The target is a DUF4402 domain-containing protein.

Target sequence: MSRPRLVAVLLLGLLVPRPGLSQGVGGSVGIDANVIGPVLTITTLSNLNFGSVPKGVATTVQPTAAGAGAWQIQGSKNANVTITFVLPALLTNIQALPGSTMPVSFGATSARWNRATNNVAGATAFDPSGGTTGKLGPPANPYIYLWIGGTVTPAATAKPGVYTGTIIVTIAYL

Starting binder: SEEVIEASKAFLAQLYNNPDLNFSEEEKEKIGRGYLALAMKQYAGDPELLKLLEELSEEFEEFVEERRRERRRRQQ

Predicted starting complex, target first:
């Protein structure tokens, strides 16, 4: 039984212009996820996406926001793991012109994790620069869900275009 | 317990020796340090295990420095 795709109908509202986007730049951060251990998988649920970001204006995506990066981790039921990141300092314009970067930063509450269920509102906040320990869910839901937000700070002179970067997530059993 | 130390050593060995991982040397150093710091925090309430993890962390840092020294020699 196929489900209707109501999400596609909502995209028609994207044609409405907004004043803050006349000379803005877009930013996104890709996700590289690597599993170290015999029984762990990582599935990317969404990339961290800042959307259209006005030049000279710091823009924050909270880990609870729709633009947050998100992962599902599956492994051995009830196991303790470390969750660590290698975080970029800069996003780079995909046209690769010299000097075309913008700063990206991550704060003390920019990441969240939750045992077993995809519930960002109930999740535990942590500083992704230091990582955290987590616990995989019970047999029925042997998961961890993980979210990350951040802040981009484009210069007033930032060149238009798409800026990208990479977050490395590493999960390891304790 | 001894199982935690052996798991930690196995993780660090896999980090450096698994050919499917495509990390730079700087990335491996950050990942290894992050793992050990979190392990020490998790087991801070077990003084004997914490001591062993601190010793492993010192061994890891020596290993990292030796690798950096070897890379510098090869670039000359």
């Amino acid at each position: 039984m196929s489900r209707p795709r109501l999400v596609a109908v909502l995209l028609l509202g994207l044609l409405v212009p907004r004043p803050g986007l006349s000379q803005g730049v877009g930013g996104s951060v890709g996700i590289d996820a690597n599993v170290i251990g015999p029984v762990l998988t990582i599935t990317t649920l969404s990339n961290l996406n800042f959307g259209s970001v006005p030049k000279g204006v710091a823009t924050t995506v909270q880990p609870t926001a729709a633009g947050a990066g998100a992962w599902q981790i599956q492994g051995s039921k009830n196991a303790n793991v470390t969750i660590t990141f290698v975080l970029p300092a800069l996003l780079t314009n995909i046209q690769a012109l010299p000097g075309s970067t913008m700063p990206v930063s991550f704060g003390a509450t920019s990441a969240r994790w939750n045992r077993a269920t995809n519930n960002v509102a109930g999740a535990t906040a942590f500083d992704p620069s230091g990582g955290t320990t987590g616990k995989l869910g019970p047999p029925a839901n042997p998961y961890i869900y993980l979210w990350i937000g951040g802040t981009v700070t484009p210069a007033a002179t930032a060149k238009p275009g798409v800026y990208t970067g990479t977050i490395i997530v590493t999960i390891a059993y304790l | 317990s001894e199982e935690v130390i052996e798991a930690s050593k196995a993780f660090l060995a896999q980090l450096y020796n698994n050919p499917d991982l495509n990390f730079s040397e700087e990335e491996k150093e950050k990942i290894g340090r992050g793992y050990l710091a979190l392990a020490m925090k998790q087991y801070a309430g077990d003084p004997e295990l914490l001591k062993l993890l601190e010793e492993l962390s010192e061994e890891f840092e020596e290993f990292v420095e030796e690798r950096r020294r070897e890379r510098r020699r090869r670039q000359q």

All structures and outcomes here are computed predictions, plausible but untested by experiment.

The first variant, F11L, is predicted to diminish binding. In the binder's first helix, Phe11 rests against target Ile36, Thr170 and Ala172, while the smaller leucine reaches only Ala172. This design probably misses the ring's broad nonpolar surface, and the starting binder remains the current lead.

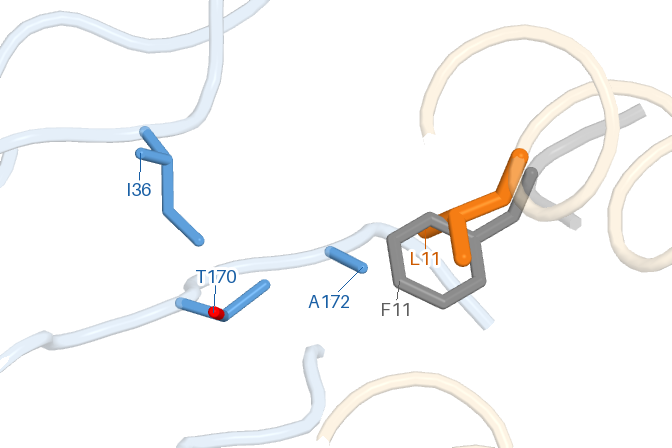
F11L beside target Ile36, Thr170 and Ala172, with the old side chain gray, the new one orange and target residues blue. In every panel, a dashed line is a polar contact in that particular model; the description keeps to bonds found in a majority of the models.

A7N, also in the first helix, is strongly favored by the calculation. Alanine makes no lasting contact, but asparagine meets target Tyr173 and Leu174 and hydrogen-bonds to the Leu174 backbone. Its longer, polar side chain seems to secure the end of the target chain. This variant becomes the current lead.

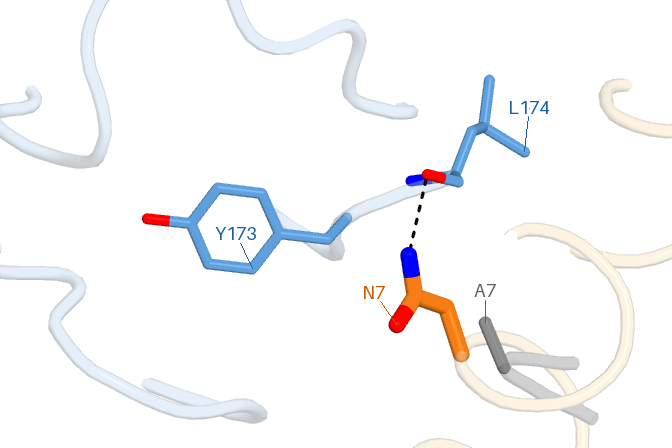
A7N with target Tyr173 and Leu174.

The calculation strongly disfavors F11W+Q14E. Tryptophan keeps target Thr170 and Ala172 but loses Ile36, and glutamate, a helical turn away, gives up glutamine's hydrogen bond to the backbone of target Gly37. The binder shifts, and its Asn7 loses the hydrogen bond to target Leu174. Extra bulk, the new charge or both could be responsible.

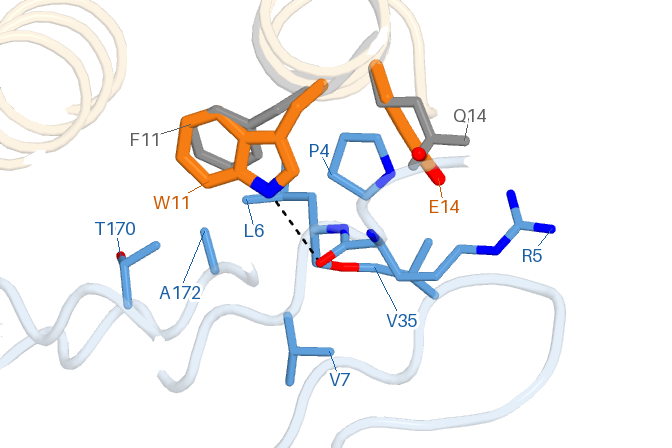
F11W+Q14E near target Val35, Thr170 and Ala172, with the old binder overlaid on the new pose.

F11L+F23P is expected to diminish binding. Leucine loses target Thr170, while proline in the binder's loop gives up the contacts Phe23 makes with target Asn34 and Ile168. Binder Val4, Asn7 and Ile31 lose contacts too. Removing both rings plausibly loosens the interface, though their shares cannot be separated.

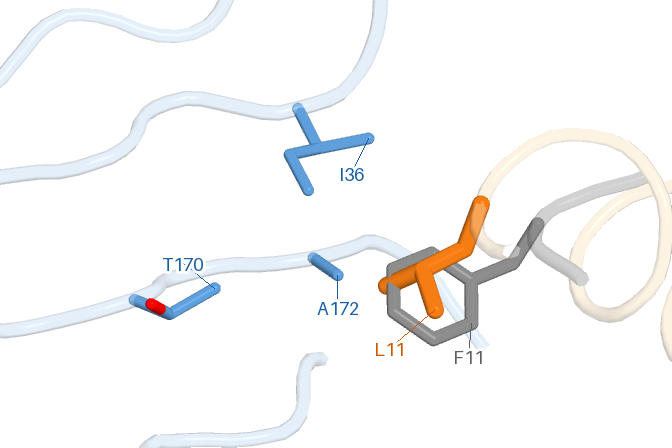
F11L with target Ile36, Thr170 and Ala172.

Y35H+Q42K, in the second helix, is predicted to boost binding. Histidine trades tyrosine's hydrogen bond to the backbone of target Tyr173 for one to Thr82, leaving Ala172 but staying against Leu174. Lysine lies along target Asn80 and Thr133, without glutamine's hydrogen bond to Thr133 or its contact with Leu174. The binder resettles, bringing its Lys30 against target Val86. The compact ring and flexible lysine may suit these polar strand residues, but neither can be credited alone. Both join A7N in the current lead.

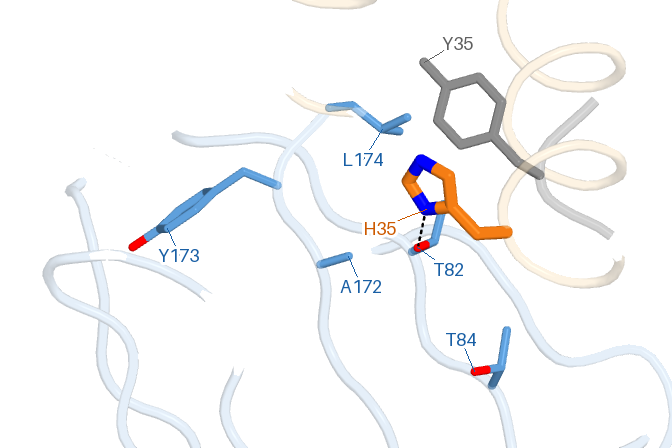
Y35H among target Thr82, Thr84, Ala172, Tyr173 and Leu174.

Q14I+A39K is heavily disfavored by the calculation. In the current lead, binder Gln14 touches target Ile36, and Ala39 in the second helix just grazes target Thr82 and Leu174. The variant cannot be placed reliably on the target, so its contacts are unknown. One possibility is that a long, charged lysine does not fit where alanine sits.

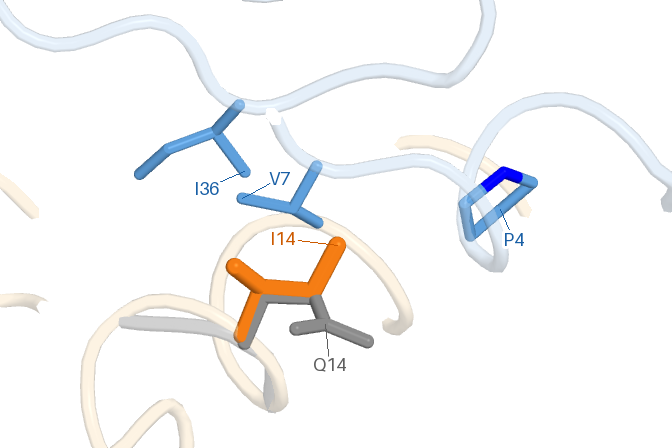
Q14I laid onto the earlier pose, near target Pro4, Val7 and Ile36.

With N7Y+Q14F, predicted binding is about the same. Tyrosine still meets target Tyr173 and Leu174, though without the backbone hydrogen bond, and phenylalanine touches target Pro38 in place of Ile36. Added aromatic surface may offset the lost bond. Neither change is kept.

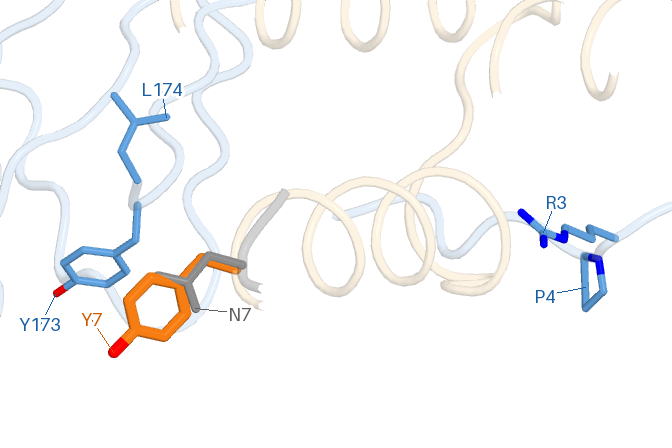
N7Y with target Arg3, Pro4, Tyr173 and Leu174.

A10K+A39K is predicted to diminish binding sharply, and no dependable bound arrangement emerges. Ala10, in the binder's first helix, has no regular target contact to lose, while its Ala39 sits close to target Thr82 and Leu174. Both variants containing A39K fare badly, which casts suspicion on that lysine, although it is never tested alone.

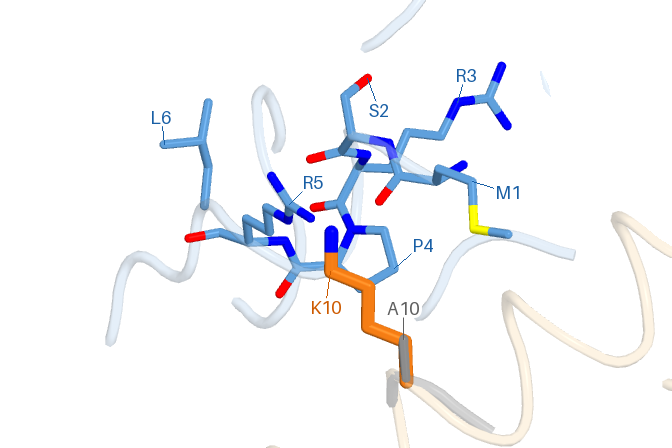
A10K laid onto the earlier pose, beside target Met1 through Leu6.

The calculation also strongly disfavors L38R. From the second helix, Leu38 nestles against target Thr82, Gly131 and Thr132; with arginine there, the binder's placement becomes uncertain. This patch probably suits a compact nonpolar side chain much better than a long one whose charge is costly to bury.

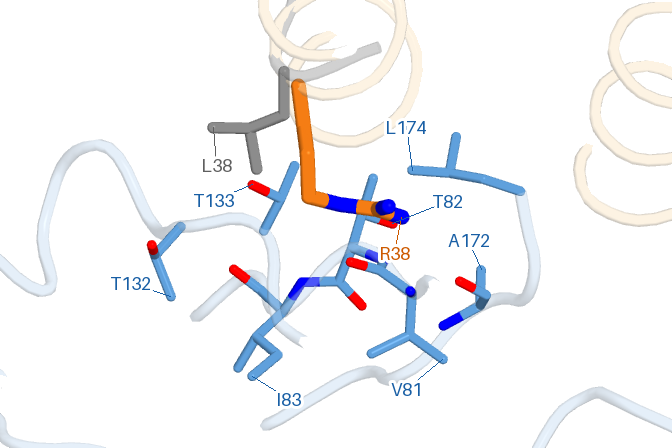
L38R laid onto the earlier pose, with target Thr82, Ile83, Thr132 and Thr133.

Q14V+L21A leaves predicted binding essentially unchanged. Valine loses glutamine's contact with target Ile36, and alanine in the loop drops leucine's faint touch on target Asn34 and Ile36. The binder moves, and its Lys30 leaves target Val86. These contacts appear dispensable here, and the current lead stays.

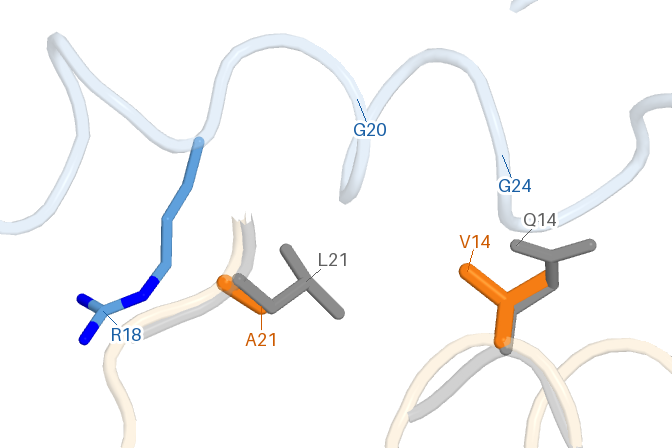
Q14V+L21A near target Arg18, Gly20 and Gly24, with the old binder overlaid on the new pose.

F11Y+Y43N is neither favored nor disfavored by the calculation. Tyrosine at position 11 keeps target Ala172 and hydrogen-bonds to Thr170, but loses Ile36. In the second helix, asparagine gives up Tyr43's contact with target Leu174, while binder Lys42 moves from target Asn80 to Leu174. Gains and losses may cancel, and the changes are not carried forward.

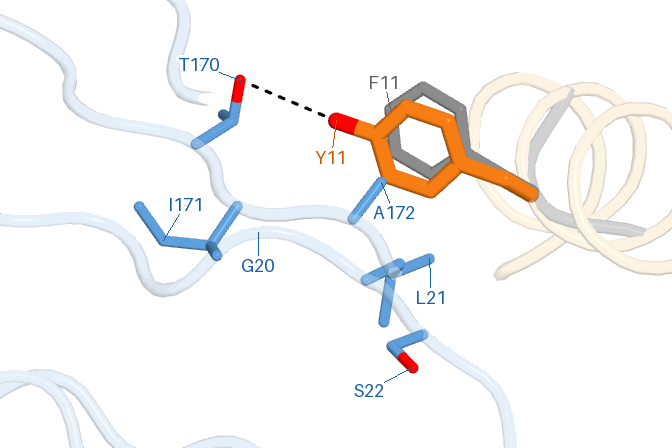
F11Y near target Thr170, Ile171 and Ala172, with the old binder overlaid on the new pose.

F11L+I31V makes little difference to predicted binding. Leucine reaches only target Ala172, and valine in the second helix keeps target Thr170 but loses Val86. As the binder shifts, its Glu27 picks up Val86, perhaps compensating for the shorter side chains. The current lead is retained.

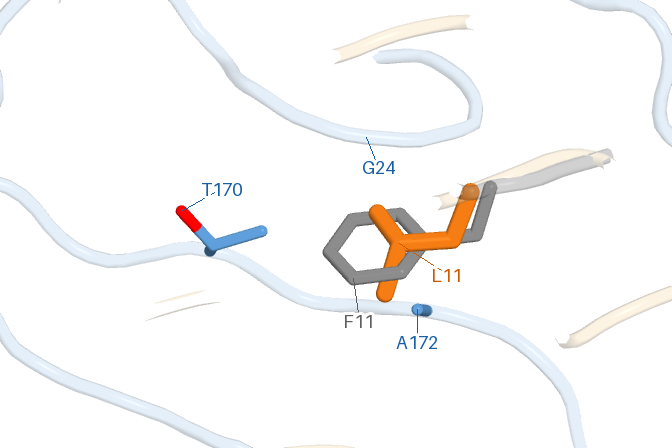
F11L near target Gly24, Thr170 and Ala172, with the old binder overlaid on the new pose.

The calculation puts D20M+E27D level with the current lead. Loop position 20 has no persistent target contact as either aspartate or methionine. In the second helix, Asp27 touches target Val86 where Glu27 touches Ile168, and the repositioned binder's Lys30 leaves Val86. This part of the interface seems able to rearrange at little cost.

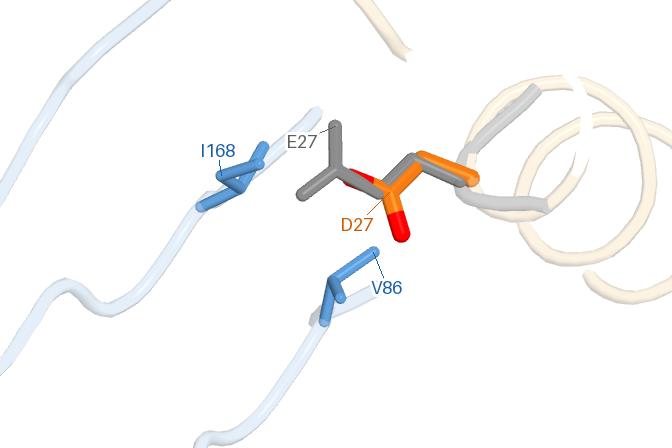
E27D with target Val86 and Ile168.

K30R has no appreciable effect on predicted binding. Lysine in the second helix leans on target Val86, whereas arginine keeps the positive charge but only brushes that residue. Close contact here probably adds little, and lysine stays.

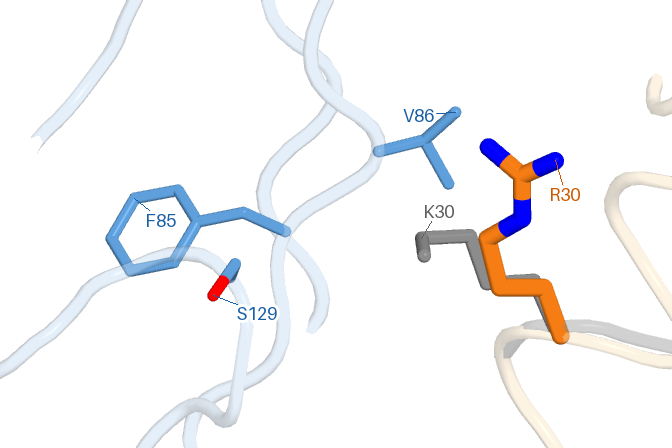
K30R beside target Phe85, Val86 and Ser129.

F11L alone, now made in the current lead, is neutral in the calculation. Leucine again keeps target Ala172 and loses Ile36 and Thr170, just as in the starting binder, where the change is disfavored. These contacts do not explain the difference. Possibly the changes adopted since then make the binder less reliant on the ring.

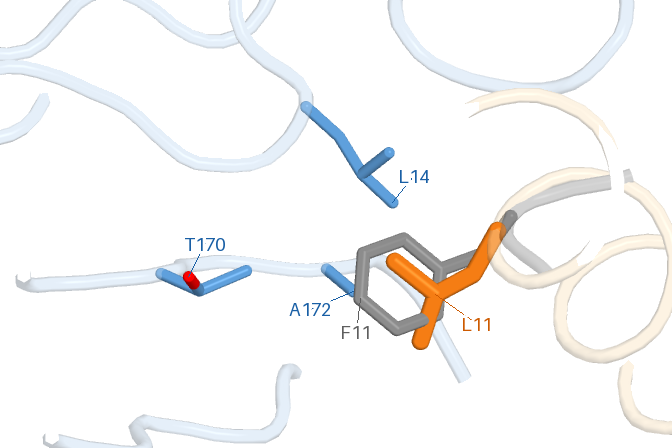
F11L near target Leu14, Thr170 and Ala172, with the old binder overlaid on the new pose.

Predicted binding holds steady with I31V alone. Valine, a carbon shorter, stays on target Thr170 and loses Val86, while the binder shifts and its Glu27 moves from target Ile168 to Val86. A smaller branched side chain seems adequate, but brings no advantage.

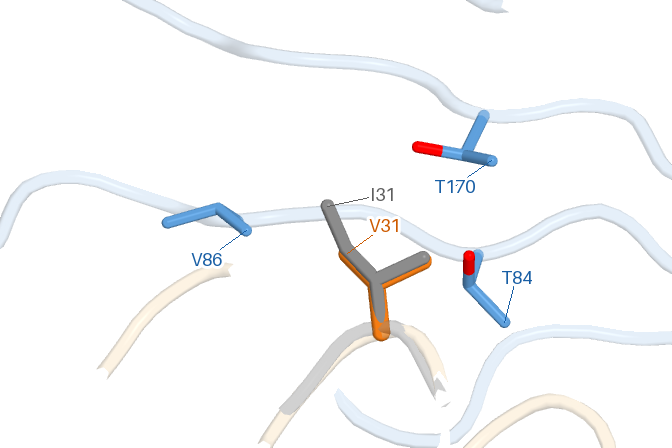
I31V near target Thr84, Val86 and Thr170, with the old binder overlaid on the new pose.

N22P+I31V is predicted neither to boost nor to diminish binding. Proline in the loop reaches target Arg5, where asparagine has no steady partner. Valine again loses target Val86, binder Glu27 moves there from Ile168, and binder Lys30 lets go of it. Since I31V alone is also neutral, the proline's contact apparently adds little.

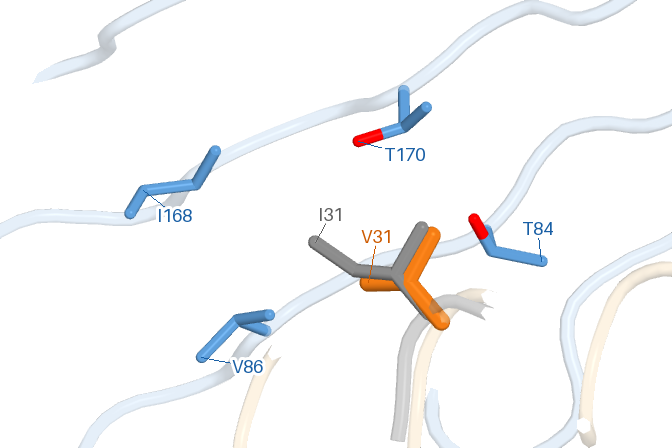
I31V with target Thr84, Val86, Ile168 and Thr170.

The best design overall carries A7N+Y35H+Q42K. The calculation strongly favors it over the starting binder, and its interface is modelled with confidence.

Final binder: SEEVIENSKAFLAQLYNNPDLNFSEEEKEKIGRGHLALAMKKYAGDPELLKLLEELSEEFEEFVEERRRERRRRQQ

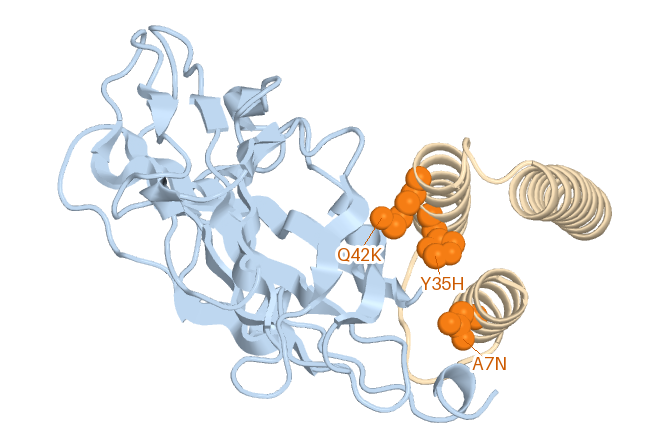
The final complex, with the target pale blue, the binder pale orange and the side chains of A7N+Y35H+Q42K as orange spheres.

The predictions favor a binder that covers the target's strands with nonpolar side chains and adds well-placed hydrogen bonds. On the first helix, position 7 should reach target Tyr173 and Leu174. Asparagine, with its bond to the backbone, gives the clearest single gain, though tyrosine is tolerated alongside Q14F. Binder Phe11 spans target Ile36, Thr170 and Ala172, and leucine matches it only in the improved design. On the second helix, the calculation prefers nonpolar Leu38 against target Thr82, Gly131 and Thr132, together with the polar pair His35 and Lys42 facing target Thr82, Asn80 and Thr133. The loop's Phe23 is probably worth keeping over target Asn34 and Ile168, and either isoleucine or valine serves at binder position 31.

Binder positions 20, 21, 22, 27, 30 and 43 accept the changes tried without predicted benefit, and position 14 accepts phenylalanine or valine in the pairs tested. The predictions argue most directly against arginine at 38. They also suggest keeping position 39 small and avoiding F11W+Q14E and F11L+F23P, although that evidence comes only from paired changes.